Engineer: Which surface does this minibinder cover on its target, a metallo-beta-lactamase domain protein from Bacillota?

Target sequence: MILSLPVTGVFTTNAYFYIDDVTVHGFLLDPGAEANTLLAVIRQKGFIIEKILLTHGHFDHMEAATEISDALSVPICMHEKGRDYAENPRWNLSEGCGLYIKLDDVNYLPDGSEIALEANQAFSLAMHHVPGHTTDSVFYYSAKDNVAFVGDSIFKTASV

Starting binder: QLPVRELAEIAIKLAEALKKKLSPKEQKELQKIINKLKENKDDREKVKKYAKEVLEKFGKKDKILQNFGKFIDQ

Structure prediction before any mutation:
Amino acid sequence: MILSLPVTGVFTTNAYFYIDDVTVHGFLLDPGAEANTLLAVIRQKGFIIEKILLTHGHFDHMEAATEISDALSVPICMHEKGRDYAENPRWNLSEGCGLYIKLDDVNYLPDGSEIALEANQAFSLAMHHVPGHTTDSVFYYSAKDNVAFVGDSIFKTASV
Amino acid sequence: QLPVRELAEIAIKLAEALKKKLSPKEQKELQKIINKLKENKDDREKVKKYAKEVLEKFGKKDKILQNFGKFIDQ
């Protein structure tokens, strides 16, 4: 199951839930704002989030990540080049909007990493590095569902 | 330094958000500046120039855009 929610901080971006219908375990992608709204959806739907996944390190895609990670005791993951954005409010552009967002406890992953559910190892996303928008930009590809999460959009016929 | 395309992108997003609060006449004027930002995403000096033009003409009461003006000068 894929659930898309618009979240609004300084900007409106899309957060995504990618949930295994069998186990109800899944991933939360790009929690850009509204941590309480996202946590309420998790509670109401009964989702078991195993990891928070970031497509890139701009603040409007990750501002709620720490609060949700702390509330659920789950890791935040991003591409290893994302450190420059996660640790630096100037680079992630939050400083430009009068915010000072940092992520301190991030699991940085190498390009080509596969991220699987502990509850179901067949339910996974492949992380592909596509630098351009930012130097850390990735998309997460599901071979099972033939979809890619590319930040603010989903491609149902993603190229791999 | 920040990549100029990322700087241009946030300037465009801030200008688009401001435009929604303006009169129809002001929206047309601001859109011309937004288009110049989009056309010059690789030119740091033009991105700075047009972002400041948005701030000076339309953004005097927008606190986020005022802060962005200071940020872009650094």

Analyst: It covers short helices, loops and a bit of strand, mixing hydrophobic side chains with histidines, charged groups and exposed backbone. The binder meets them mainly with helices 1 and 4. All structures and binding outcomes here are computed predictions, with nothing measured experimentally.

Engineer: Is K13V, in binder helix 1, an improvement or a regression?

Analyst: A large predicted regression, with no reliable pose. K13 lies against target F11 and forms a salt bridge with target D60. Valine is short and uncharged, so it probably cannot replace that pairing.

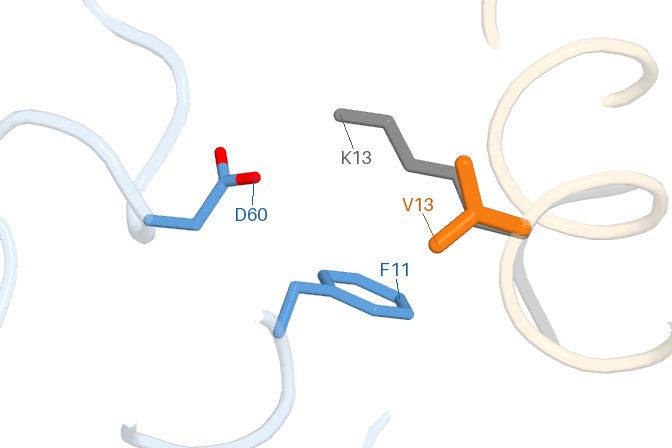
K13V overlaid on the earlier pose near target F11 and D60, with the old side chain gray, the new one orange and target residues blue. Dashes in these pictures mark polar contacts in a single prediction; the text goes by what most predictions agree on, which may be fewer bonds.

Engineer: Would swapping the running best for P3F/F71D improve our hit?

Analyst: No, a major predicted setback, leaving the binder's placement uncertain. P3, in the opening loop, touches target W91, while F71, in helix 4, covers target R90, E95 and G96. Either mutation could be responsible.

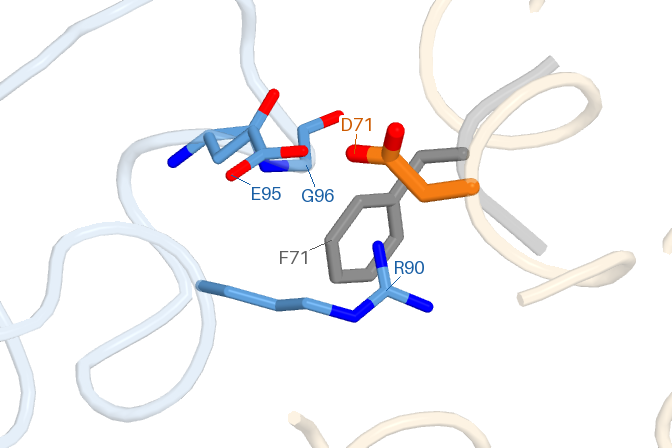
F71D overlaid on the earlier pose beside target R90, E95 and G96.

Engineer: Suppose L2A/K13L/I64R were present. Would the binder be poorer?

Analyst: Yes, far poorer in the prediction, with no dependable pose. The mutant shortens L2, which meets target W91 and L93, removes K13's charge, and puts a charge where I64 meets target V10 and C97. Their effects cannot be separated.

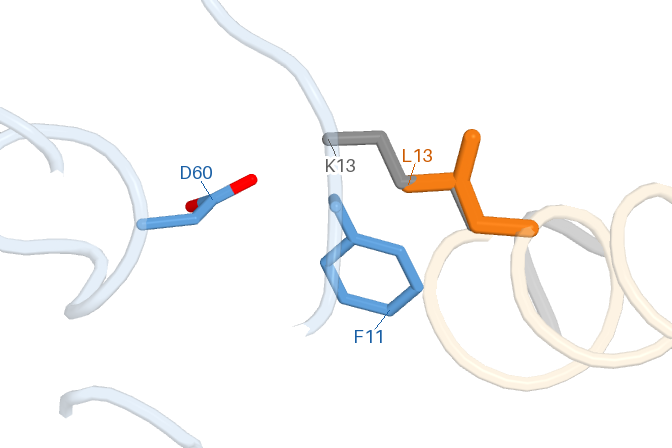
K13L overlaid on the earlier pose near target F11 and D60.

Engineer: Does F71D alone improve on the running best?

Analyst: It is a large predicted regression, so this mutation suffices to unsettle the pose. Aspartate probably loses the ring's broad contact with target R90 and G96 while bringing negative charge near target E95.

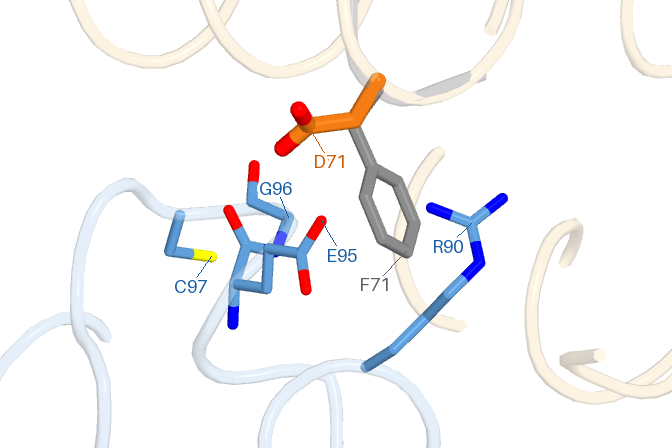
F71D overlaid on the earlier pose by target R90, E95, G96 and C97.

Engineer: Would switching to L2Q/E6D help?

Analyst: No, predicted binding falls sharply and no trustworthy pose emerges. E6, in helix 1, hydrogen-bonds to target H58 and Y85, which the shorter aspartate may not reach. Glutamine also makes the hydrophobic contact at binder position 2 polar.

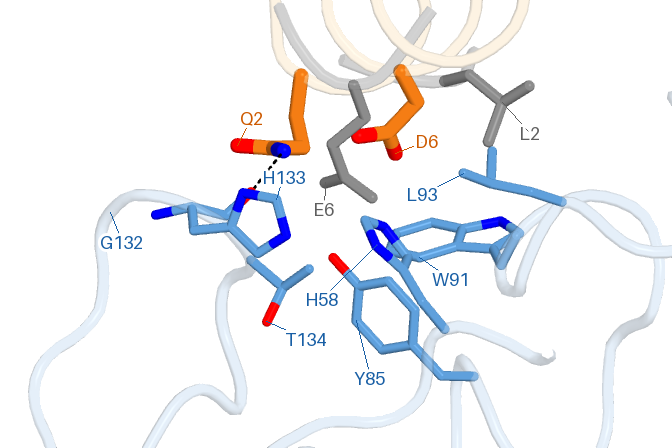
E6D and L2Q with target H58, Y85, W91 and L93.

Engineer: With P3I/E6D/N67R, would binding be poorer?

Analyst: Yes, much poorer as modelled, and the pose is unresolved. E6 is shortened again, P3's rigid ring is gone, and bulky arginine replaces N67, which hydrogen-bonds to the backbone of target E95 and G96. Any of these could matter.

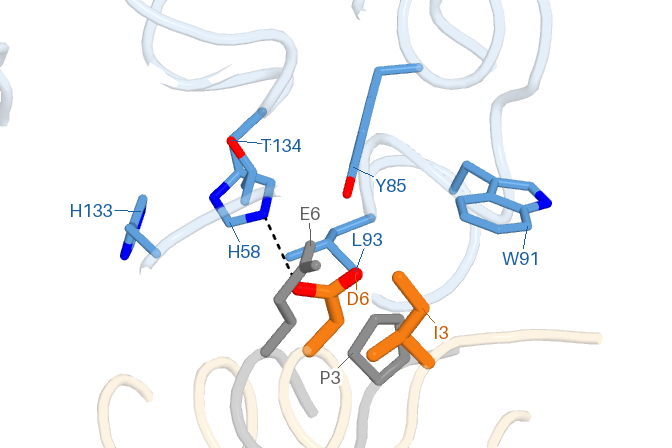
E6D and P3I with target H58, Y85 and W91.

Engineer: Is P3S/E9L/I10F an improvement or a regression?

Analyst: Neither; it is predicted to be on par, so the running best stays. S3 leaves target W91, and L9 trades a hydrogen bond to target H133 for nonpolar contact. F10 keeps isoleucine's target partners, F11, L93 and C97, and adds G96, which binder F68 releases. Gains and losses may cancel.

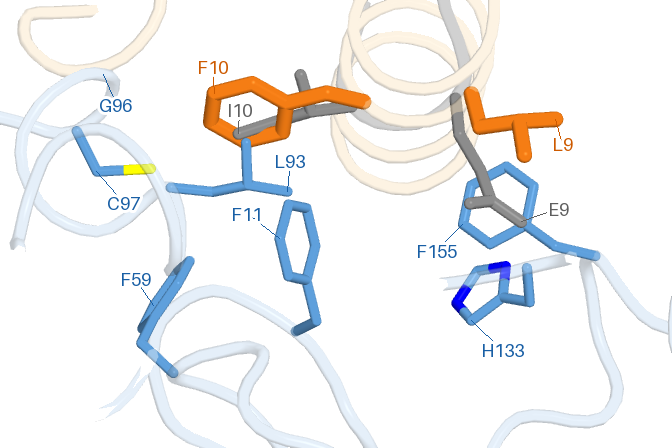
I10F and E9L among target F11, L93, G96, C97 and H133.

Engineer: Would F68T, in helix 4, improve our hit?

Analyst: No, a severe predicted setback, without a credible pose. F68 rests on target G96, where the absent side chain lets a ring approach the backbone. Threonine may be too small to cover it or to support the binder's own fold.

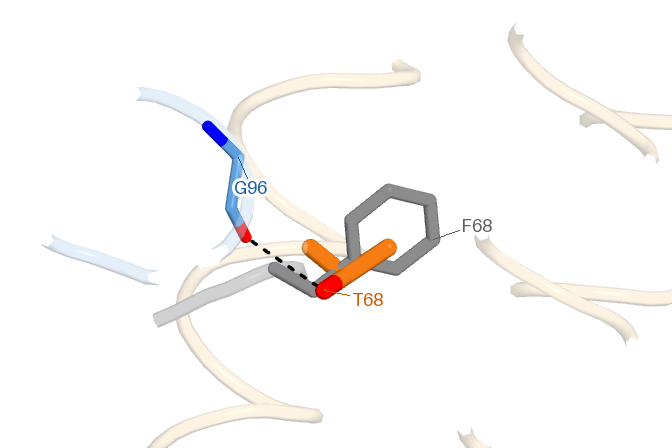
F68T beside target G96.

Engineer: Suppose we had R5K/E9D/G69A. Would it bind more poorly?

Analyst: No, predicted binding is about as good, and we keep the running best. D9 preserves the hydrogen bond to target H133, and binder positions 5 and 69 make no lasting contact before or after. Binder Q74 loses its hydrogen bond to target R90 at little apparent cost.

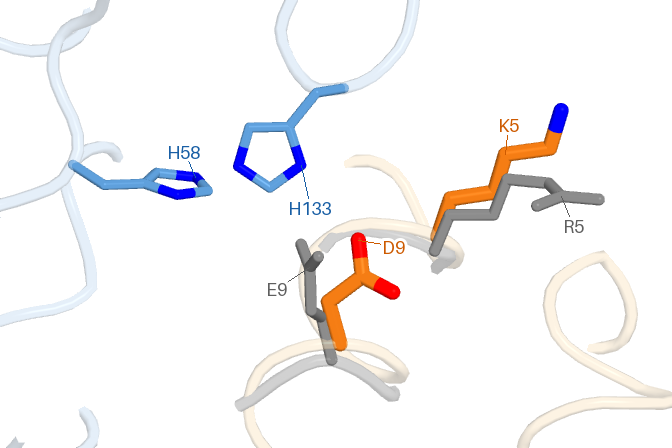
E9D and R5K near target H58 and H133.

Engineer: Is E6W/L14S/N67K a step forward or back?

Analyst: A long step back in the prediction, with no settled pose. Tryptophan cannot accept E6's hydrogen bonds, serine shrinks L14's contact with target F11, and lysine replaces N67's backbone-binding amide. Each is a plausible cause.

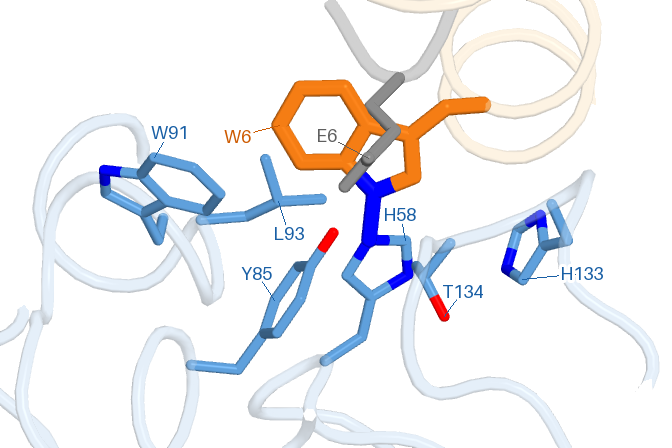
E6W near target H58, Y85 and T134.

Engineer: Would swapping in R5H/I10F improve our hit?

Analyst: Yes, a predicted improvement, and it becomes the running best. Where R5 had no stable partner, H5 hydrogen-bonds to the backbone of target G132 and H133. F10 again adds target G96 to its hydrophobic patch. Both look useful, though neither is tested alone.

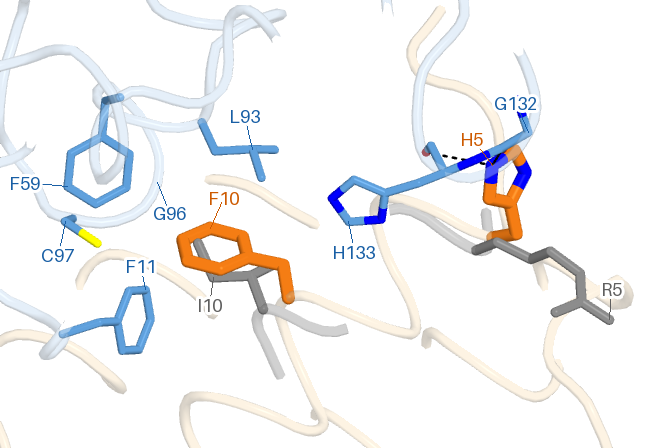
I10F and R5H with target F11, L93, G96, C97, G132 and H133.

Engineer: Would N67D/F71L/Q74R make this a poorer binder?

Analyst: Yes, a far poorer one by prediction. D67 gains a hydrogen bond to the backbone of target G98, but L71 loses target E95. At the binder's tail, R74 replaces a hydrogen bond to target R90 with a nearby like charge. Repulsion and reduced coverage may both contribute.

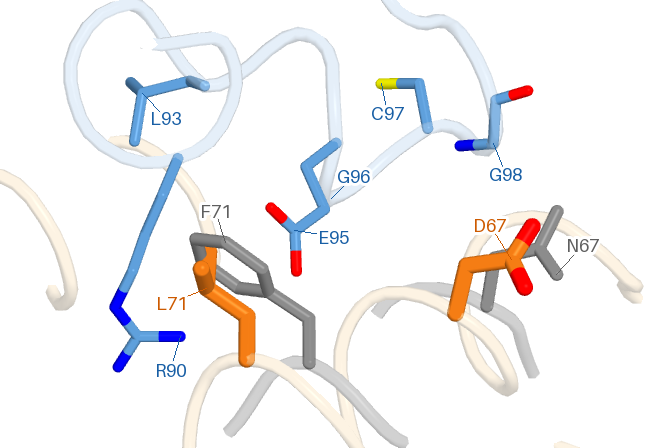
F71L and N67D with target R90, E95, G96, C97 and G98.

Engineer: Is A17V, in helix 1, an improvement or a regression?

Analyst: A predicted improvement, carried forward into the running best. Alanine makes no consistent contact, whereas valine reaches target F11. Its extra methyl groups probably extend the hydrophobic cover that binder F10, K13 and L14 give that ring.

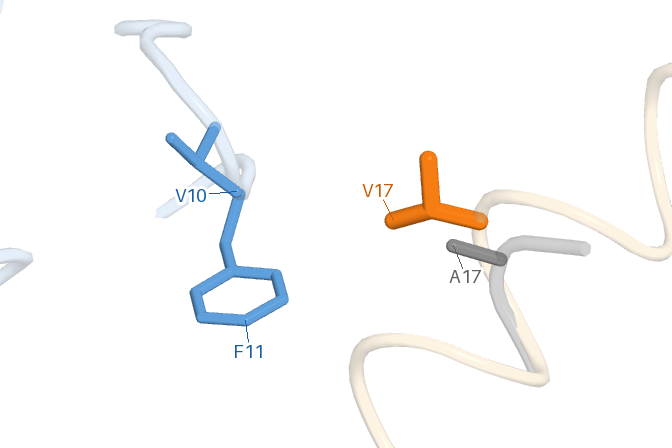
A17V beside target V10 and F11.

Engineer: Would moving to F10V/E26Q help?

Analyst: No, a predicted setback. Binder V10 keeps only target L93, losing F11, G96 and C97, and binder V17 also loses target F11. Binder N67 regains backbone hydrogen bonds, evidently without compensating. Position 26, in helix 2, stays off the interface, so the lost ring is the likelier cause.

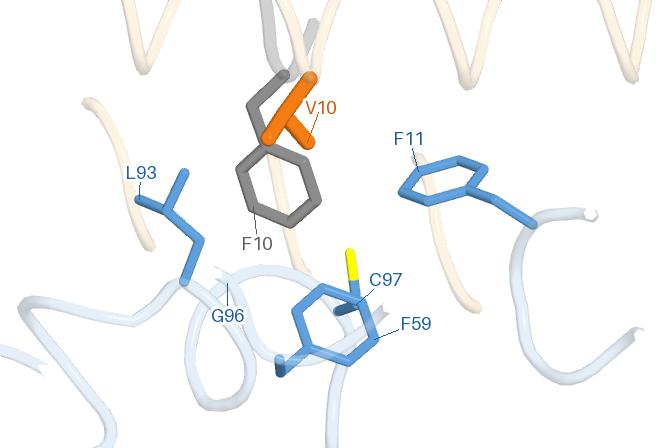
F10V among target F11, L93, G96 and C97.

Engineer: Suppose P3F/E6Q were present. Would the binder be poorer?

Analyst: Yes, much poorer as computed. F3 loses target W91, and Q6 only grazes target H58 and Y85, without the hydrogen bonds. Glutamine is about glutamate's length, so charge may matter here, although P3F confounds the comparison.

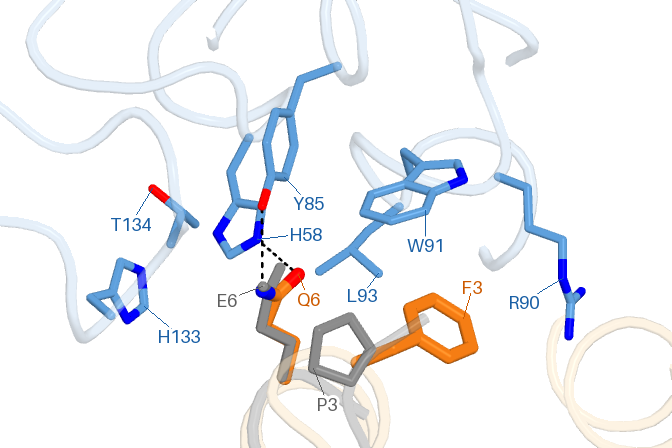
E6Q and P3F near target H58, Y85, W91 and T134.

Engineer: Is L30V/N35D/D42N better or worse than the running best?

Analyst: Neither; it is predicted to be on par and is not kept. These positions, in helix 2 and a following loop, have no sustained target contact before or after.

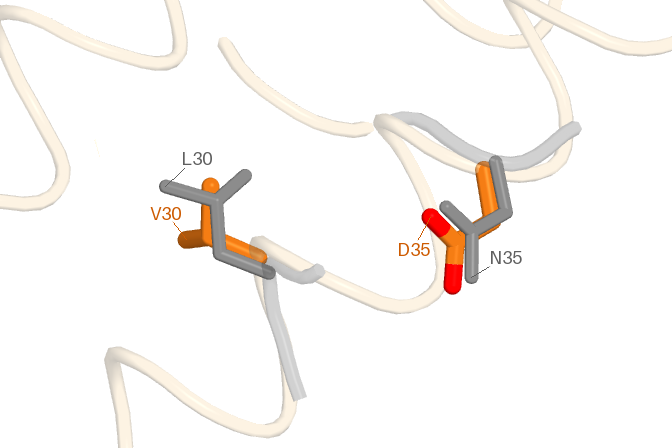
L30V and N35D, with no target residue close enough to draw.

Engineer: Would A15S improve our hit?

Analyst: No, the predicted change is lateral, so A15 stays. Although it lies in helix 1, neither residue engages the target, which probably explains why a small hydroxyl is tolerated.

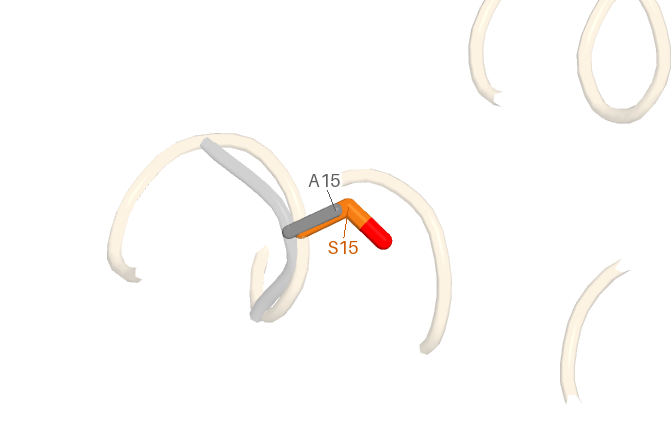
A15S, with no target residue within drawing range.

Engineer: With L30V/K41P/A51F, would binding be poorer?

Analyst: No, it is predicted to be better, and this becomes the running best. These residues, in helix 2, a loop and helix 3, do not contact the target. Elsewhere, binder F10 gains target H58 and F59 while losing G96, E9 lies closer against target H133, and N67 leaves target C97 and G98. The helices may have shifted, but the contacts do not reveal which mutation helps.

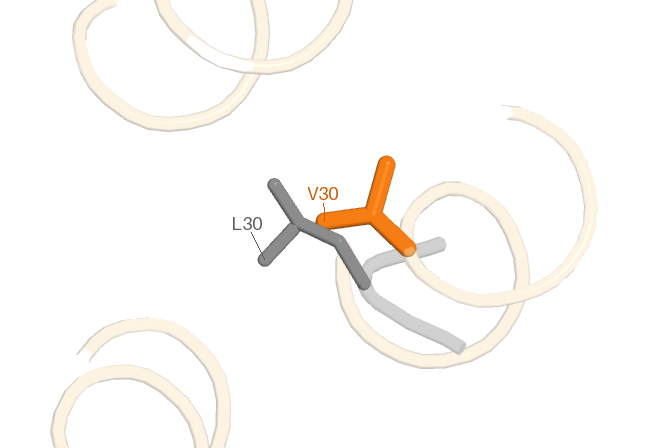
L30V, with no target residue near enough to show.

Engineer: Is Q1F/E9A/F10K an improvement or a regression?

Analyst: A large predicted regression. Binder position 1 only brushes target W91 either way, and A9 loses the hydrogen bond to target H133. K10 gains a hydrogen bond to target H58 and a salt bridge with D60, but loses F59 and C97. Those polar gains probably cannot repay putting a charge in a hydrophobic patch.

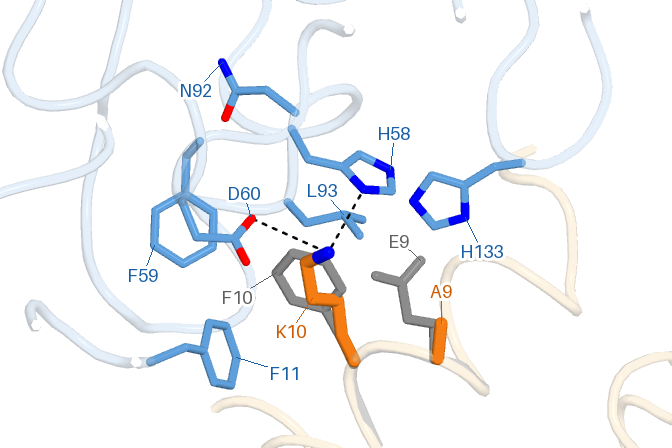
F10K and E9A with target F11, H58, F59, D60, L93 and H133.

Engineer: Which design comes out best overall?

Analyst: The one carrying R5H/I10F/A17V/L30V/K41P/A51F, predicted to bind far better than the start, with a confidently modelled interface.

Final binder: QLPVHELAEFAIKLAEVLKKKLSPKEQKEVQKIINKLKENPDDREKVKKYFKEVLEKFGKKDKILQNFGKFIDQ

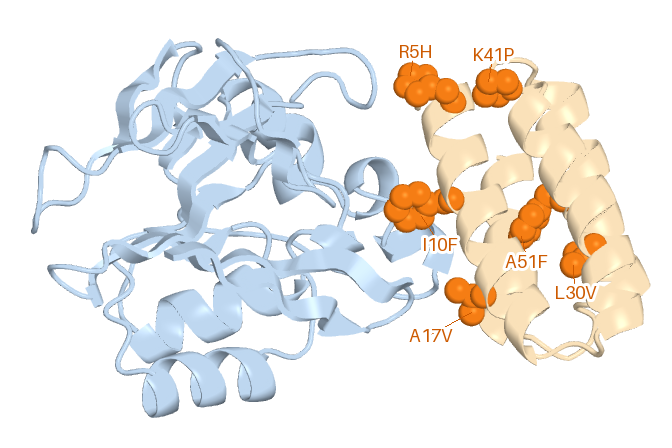
The final complex, with the target pale blue, the binder pale orange and side chains that differ from the start as orange spheres.

Engineer: What does this target want from a binder?

Analyst: The predictions favor a hydrophobic centre on helix 1, with aromatic F10 against target F11, F59, L93 and C97, and L14 and V17 adding cover around target F11. They favor polar partners alongside: K13 for target D60, E6 for H58 and Y85, and H5 for the backbone of G132 and H133. Binder position 9 is more permissive.

On helix 4, they favor rings at 68 and 71 over the target's G96 region. Binder L2, P3, I64 and N67 complete the interface, though none is tested alone.

They disfavor valine at binder position 13, threonine at 68 and aspartate at 71. With less certainty, since other mutations come along, they argue against replacing E6, shrinking or charging position 10, and placing a positive charge beside target R90.